# Fitting a minibinder to the sheet of an NTF2-related export protein

A tyrosine, with its broad ring and polar tip, marks one side of the site on this NTF2-related export protein from Ditylenchus. The rest is mostly β-sheet, where greasy side chains mingle with polar and charged ones. Our binder has 73 residues. All structures and changes in binding described here come from computation, and none was measured at the bench.

Target: MSSLAAKRSEDEEICQDASKFMALYNDLADIRRSRIGLIYDADDATLLWNGNVIRGTQEITGFWNALPTTQHELSYMDAHLMDPSSASKNLVVQVMGTVSLGGISRAYNQVLILVSLAGNYKIKSDCMRLLNKIVVL

Starting binder: MERYFSEPYGNVKFKDKEVLRLMLEGIRANAKDMKYKEALIILLEKIIFFAERFGFKEIYKEAEKLLEEVKKR

A model of the two together, with the target as the first chain:
């Protein structure tokens, strides 16, 4: 197997993992919001939501519950191993799309750091920014 | 060392200058508060790679500048 073919296979696996995770994330955020704290790292997790800094899973859940209803439409997602030389399979995930918040749609950019624990991914860092214009990606 | 970004991820989408511009804007905004330097480096190297490939000189310069700032942290 060539070095390039091995890289493509690894990239495909990482993207499949990230895609499944983002589907779960958006379902929780949009539909089952009271449970969204379950996907954040219980030990140390940070949500940076459009300039608001929220630390800890209980506080993050409270913040999500206080937001108007959202609907996220993912347009672009990409994922990378944070450190390819590490046995730890931590991921950097970048997302772009549109989110409806209180009936108003805005483009957003999101970067997540996912840690792999016992075959499950948890969010260590969730950085989301609403952009000032509507973007069709 | 040369970073390679595989074809399945984005060659098609990164041809769109506006998409790449919005990616850079998002990273710049997140860089203010994001502590994970390694993640920022990976994302900026991706933008630089595609900006060079598609000739987006302003995006390239801006991304290189931000990358240098991040590396100094």

At the start, the binder's helix 1 runs from the target's Y76 and M96 toward its C127 and R129, while helix 2 covers the target's H80, M82 and V92. Swaps always refer to the binder, and each design is compared with the baseline, the best design so far.

## The two helices on the sheet

I27M+A29S, both in helix 1, is predicted to leave binding about the same. Methionine grazes the target's Q94 much as isoleucine did, and serine, still small, keeps alanine's contact with the target's R129. The baseline stands.

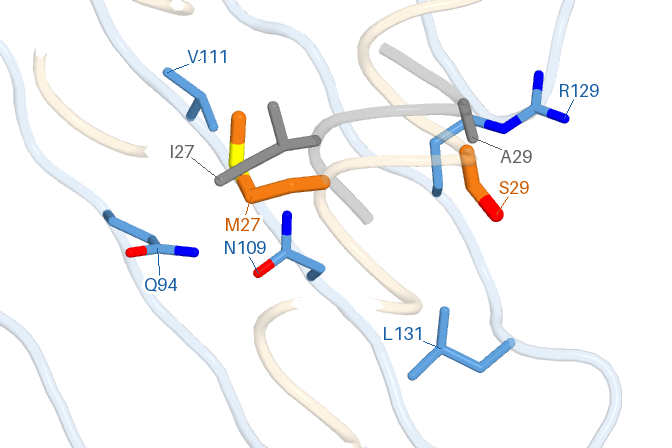
A29S and I27M near the target's Q94, N109 and R129, with old side chains gray, new ones orange and target residues blue. Throughout, dashed lines are the polar contacts of just the one model drawn; the discussion ignores those that don't recur across predictions.

L22P+K46G is predicted to impair binding severely, and the binder can no longer be placed with confidence. In helix 1, L22 lay against the target's M96 and V135; in helix 2, K46 paired with its D78 and hydrogen-bonded to its Y76 and H80. Proline and glycine both destabilize helices, so either could be responsible.

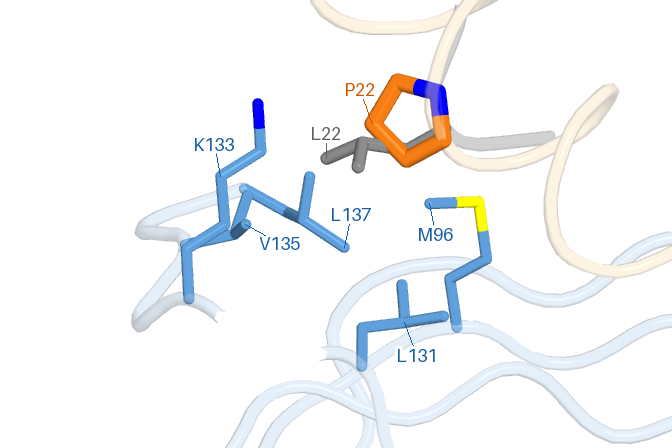
L22P laid onto the earlier pose, by the target's M96 and V135.

For I27T+E38Y, the predicted effect is neutral. Threonine hydrogen-bonds to the target's Q94, and tyrosine in helix 2 rests on its M82, which glutamate only brushed. The added contacts bring no evident benefit, and neither swap is kept.

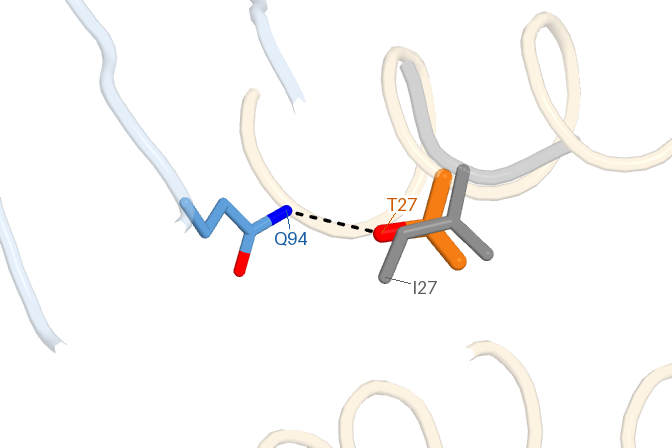
I27T beside the target's Q94.

A29W+A39W is expected to be a far weaker binder, with no reliable placement on the target. The alanines, one in each helix, sat against the target's R129 and V92. Tryptophan probably needs more room than at least one of these spots offers.

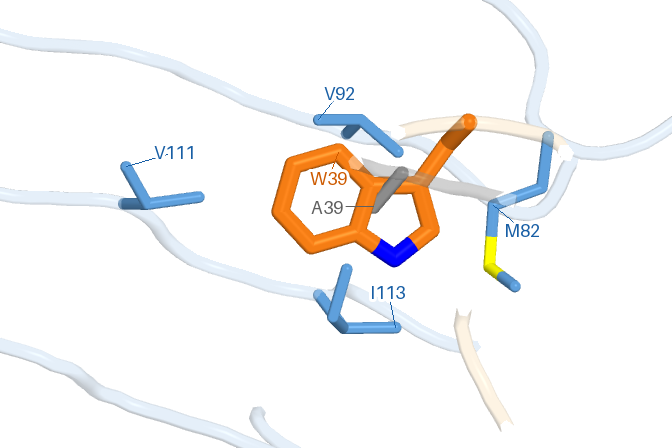
A39W among the target's M82, V92, V111 and I113.

## The N-terminal loop and the target's aspartates

P8D+Y9Q+E38K is predicted to improve binding and becomes the baseline. Loop position 8 makes no steady contact either way. Where Y9 skimmed the target's Y76 and D78, glutamine touches its D11 and C15 and hydrogen-bonds to D78. K38 rests on the target's M82 and forms a salt bridge with its D83, a partner that suits lysine better than glutamate. Either new polar interaction could explain the gain.

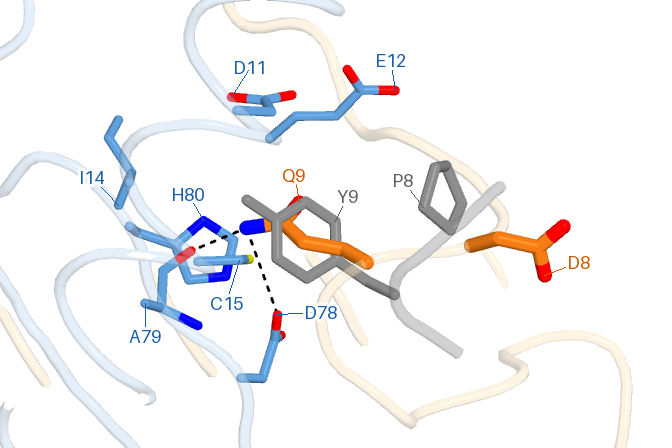
Y9Q and P8D near the target's D11, C15 and D78.

With Y4F+K46R the predicted effect is positive, and both swaps carry forward. Loop residue 4 leaves the target's K7 for its S75 and Y76. Arginine keeps lysine's links to the target's D78 and H80 and also packs against D78, as its broad guanidinium group is suited to do. The swaps' shares cannot be separated.

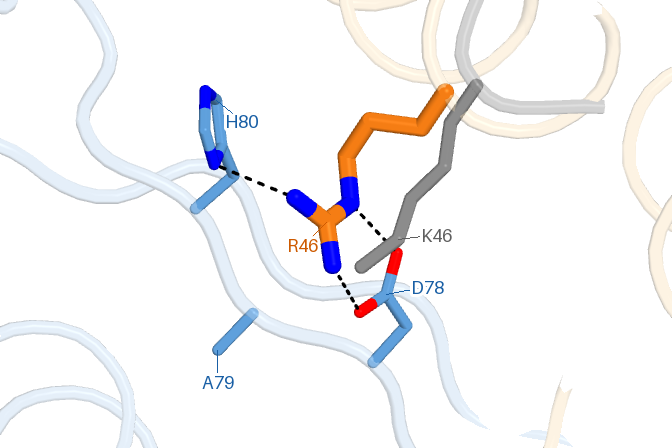
K46R with the target's D78, A79 and H80.

S6E is predicted to impair binding, so serine stays. Neither side chain at this loop position touches the target steadily. The pose shifts, but the contacts do not explain the loss.

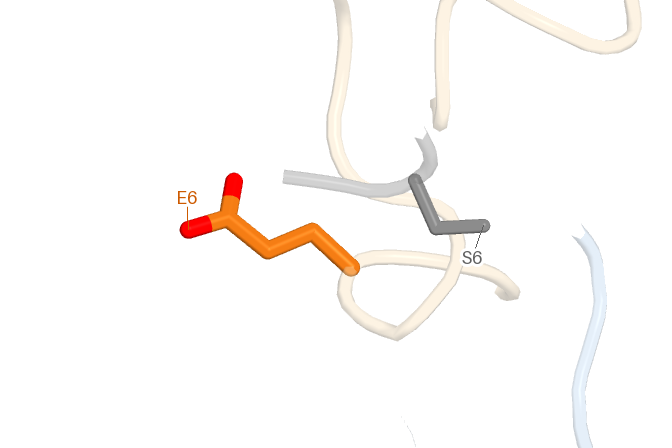
S6E with the old binder laid onto the new pose and no target residue close enough to draw.

## Helix 1 over the central strands

N30A is expected to be a stronger binder and takes over as baseline. Asparagine hydrogen-bonded to the target's N109 and the backbone of its C127, and packed on V111. Alanine keeps just the V111 contact, while the binder's A29 regains the target's R129. Those hydrogen bonds may not have repaid the cost of burying an amide, and alanine also favors a helix.

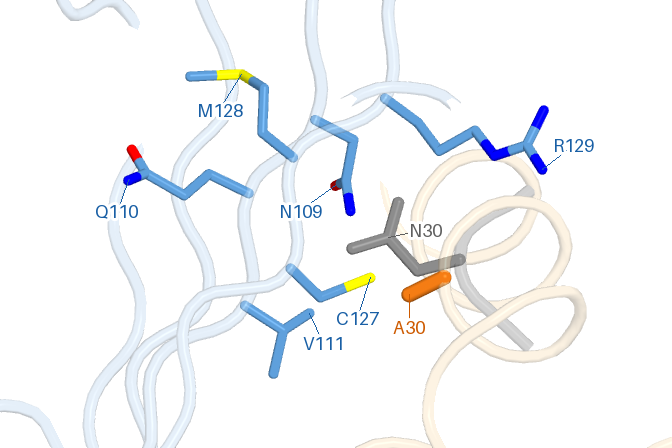
N30A facing the target's N109, V111 and C127.

L22Q+M23F is predicted to improve binding, and the baseline takes both. Glutamine stays on the target's M96, as leucine did. Phenylalanine keeps methionine's contacts with the target's Q94 and M96 and adds Y76, a natural partner for an aromatic ring. The pose shifts, bringing the binder's N11 against the target's C15 and D78, with a hydrogen bond to the A79 backbone. The ring is a plausible cause, though it is not tested alone.

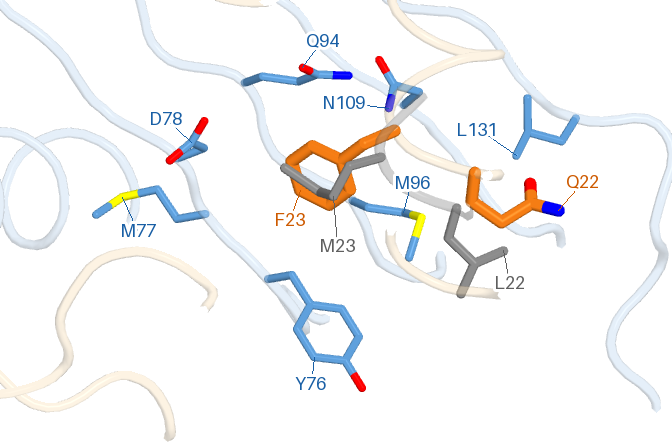
M23F and L22Q by the target's Y76, Q94 and M96.

V19A has a strongly negative predicted effect and is dropped. This helix 1 valine lay against the target's Y76, which alanine no longer steadily reaches. Nonpolar cover for that ring appears to matter a great deal.

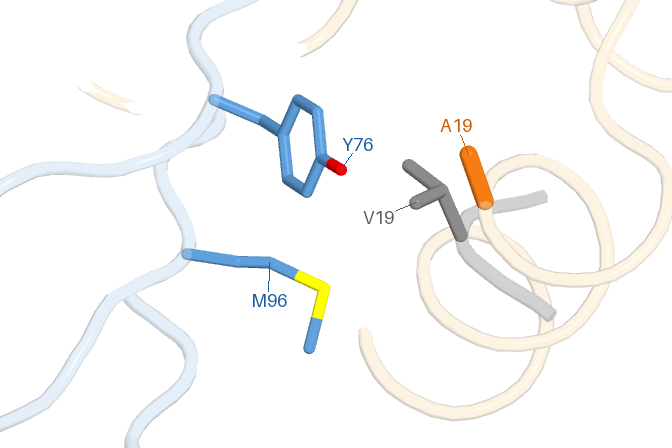
V19A near the target's Y76 and M96.

## From Y76 to the I113 patch

F23L+Y36D+A39T is expected to be a much weaker binder. Leucine keeps the target's Q94 but loses Y76 and M96. In the loop between the helices, tyrosine covered the target's I113 and S125, whereas aspartate, poorly matched to a greasy patch, only grazes I113 and M82. Threonine trades alanine's contacts with the target's M82 and V92 for I113. The pose moves and the binder's N11 lets go, but no one swap can be blamed.

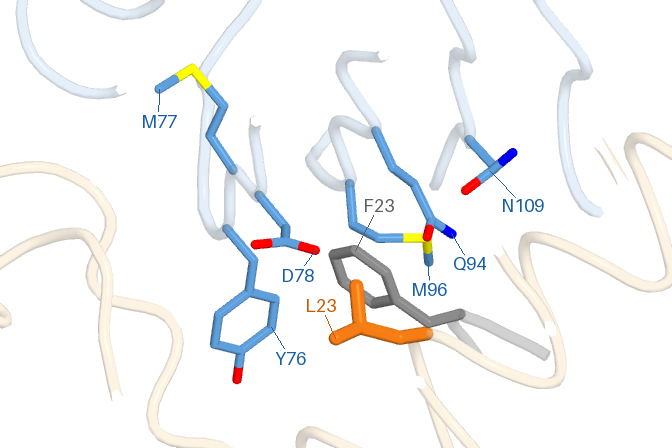
F23L with the target's Y76, Q94 and M96.

E2D+F5L makes little predicted difference and is not kept. Neither loop position holds the target steadily in this baseline, before or after the swaps. The binder's D33 loses its salt bridge to the target's R129 at no apparent cost.

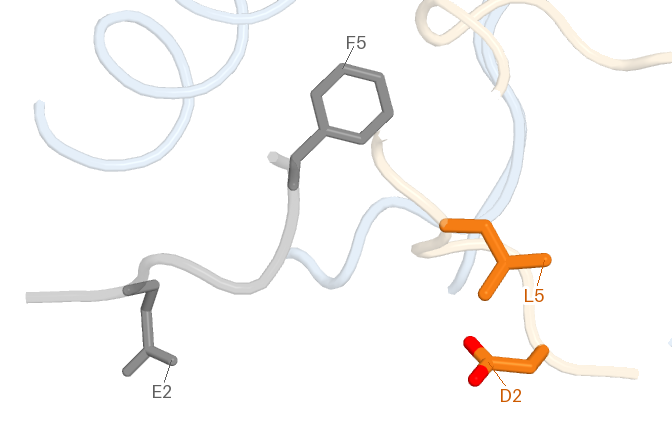
F5L and E2D with the old binder laid onto the new pose and no target residue within drawing range.

The predicted effect of E7D+Y36L is negative. Loop position 7 stays clear of the target, while leucine keeps the target's I113 but loses tyrosine's contact with S125. The pose shifts, and the binder's N11 slips off the target's D78 and A79. The lost ring is the likelier cause, though S6E warns against dismissing a swap that makes no contact.

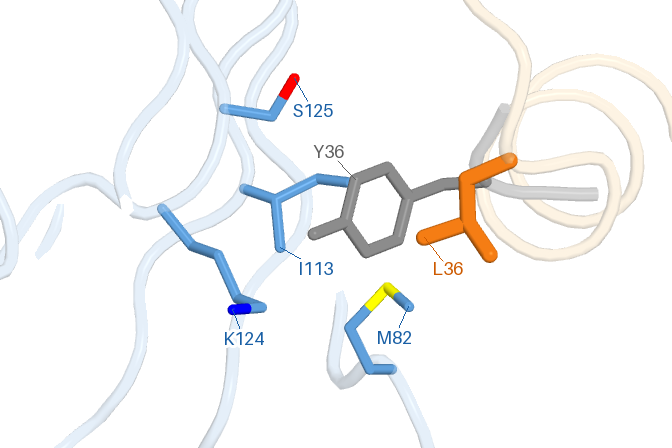
Y36L beside the target's I113 and S125.

D8K+V19I is expected to bind about as well as the baseline, which stays. Position 8 still has no steady partner despite the reversed charge. Isoleucine lies on the target's Y76 as valine did, suggesting that either branched side chain supplies the cover alanine could not.

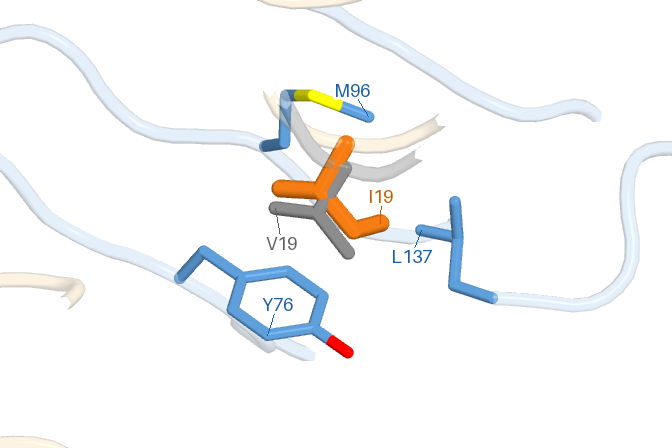
V19I by the target's Y76 and M96.

## The target-facing side of helix 1

G26D is predicted to impair binding drastically, leaving no trustworthy pose. Glycine skims the target's Q94 and N109, and in several designs its backbone hydrogen-bonds to N109. The helix probably passes too close to the sheet here to admit a charged side chain.

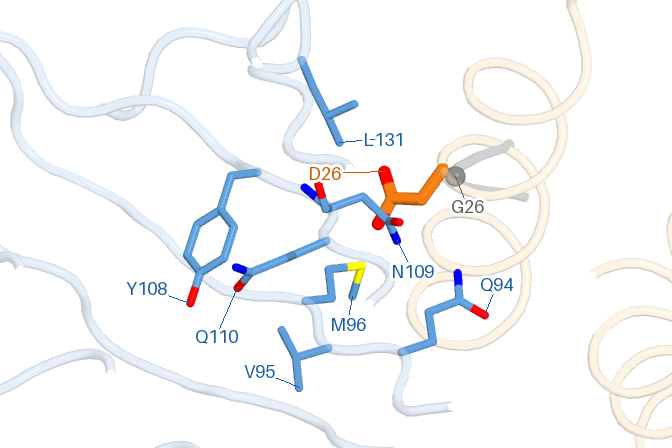
G26D laid onto the earlier pose, near the target's Q94, M96 and N109.

For Q22S+A29F, the predicted effect is sharply negative. Serine contacts the target's N109 in place of glutamine's M96. Phenylalanine leaves alanine's partner, the target's R129, for T46, L47, L48 and C127, while the pose shifts and the binder's N11 comes away. Bulk at position 29 may displace the helix, which would fit the tryptophan and serine results, but Q22S could also contribute.

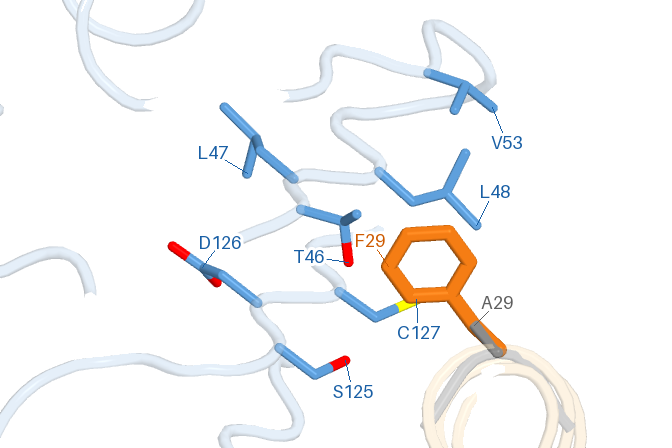
A29F near the target's T46, L47, L48 and C127, with the old binder laid onto the new pose.

## Around D78

Q9E+R46N is expected to be a far weaker binder. Q9, by now only brushing the target's C15, becomes a glutamate with no steady contact. Asparagine, short and neutral, loses arginine's hold on the target's D78 and H80. The pose shifts and the binder's N11 detaches. The missing salt bridge is the obvious suspect, although extra negative charge near this acidic region may also hurt.

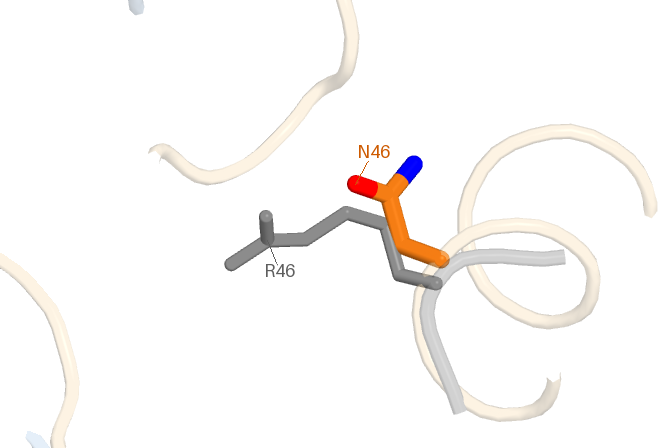
R46N with the old binder laid onto the new pose and no target residue near enough to show.

F5L+F23Y is predicted to impair binding. Leucine just reaches the target's D11, where F5 had no steady contact. Tyrosine keeps phenylalanine's partners, adds the target's D78 and hydrogen-bonds to its M77 backbone, yet the pose shifts and the binder's N11 loses its contacts. Since F5L looked harmless earlier, the added hydroxyl is the likelier cause, perhaps by crowding the strand edge where the loop docks.

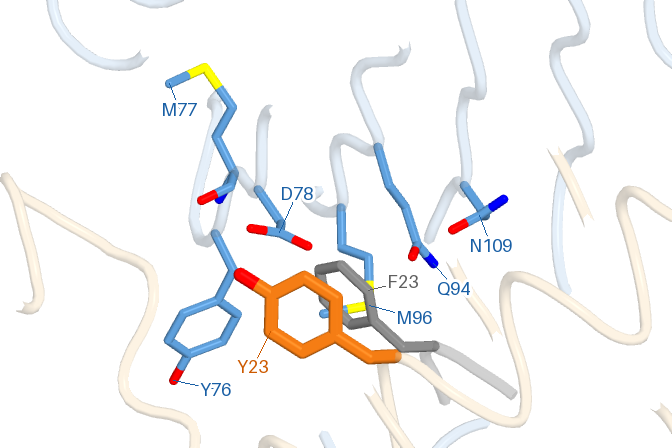
F23Y among the target's Y76, M77, D78 and Q94.

## What the target wants

The best design is the baseline established by L22Q+M23F, carrying Y4F+P8D+Y9Q+L22Q+M23F+N30A+E38K+K46R. It has a confidently modelled interface and is expected to be a much stronger binder than the start.

Final binder: MERFFSEDQGNVKFKDKEVLRQFLEGIRAAAKDMKYKKALIILLERIIFFAERFGFKEIYKEAEKLLEEVKKR

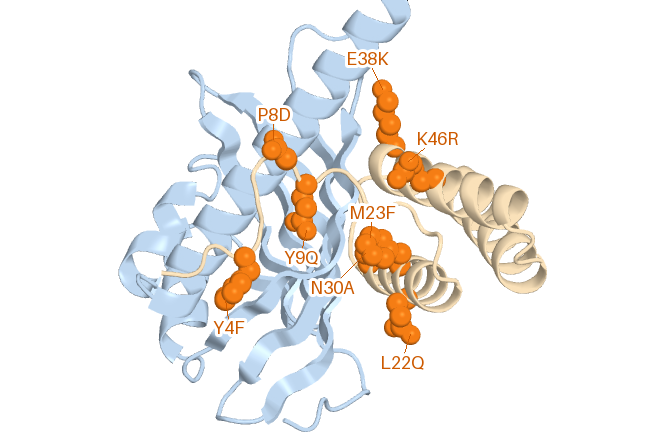
The final complex, target pale blue and binder pale orange, with side chains that differ from the start as orange spheres.

The predictions favor nonpolar cover for the target's Y76, from valine or isoleucine at binder position 19 and phenylalanine at 23. Where helix 1 hugs the sheet, they favor small residues: glycine at 26, alanine or serine at 29, and alanine at 30. The binder's M34, Y36, A39, I42 and L43 cover the greasy stretch formed by the target's M82, V92, V111 and I113, although these positions are only tested alongside other swaps, or not at all.

At the acidic edge, the favored designs offer R46 to the target's D78 and H80, and K38 to its D83. They also dock the N-terminal loop, with the binder's N11 against the target's C15, D78 and A79, and its V12 pairing backbones with the target's M77.

The predictions argue against aspartate at 26, alanine at 19 and glutamate at 6. On evidence from combined swaps, they also disfavor proline in helix 1, large rings at 29 or 39, leucine or tyrosine at 23, and loss of the ring at 36 or the positive charge at 46.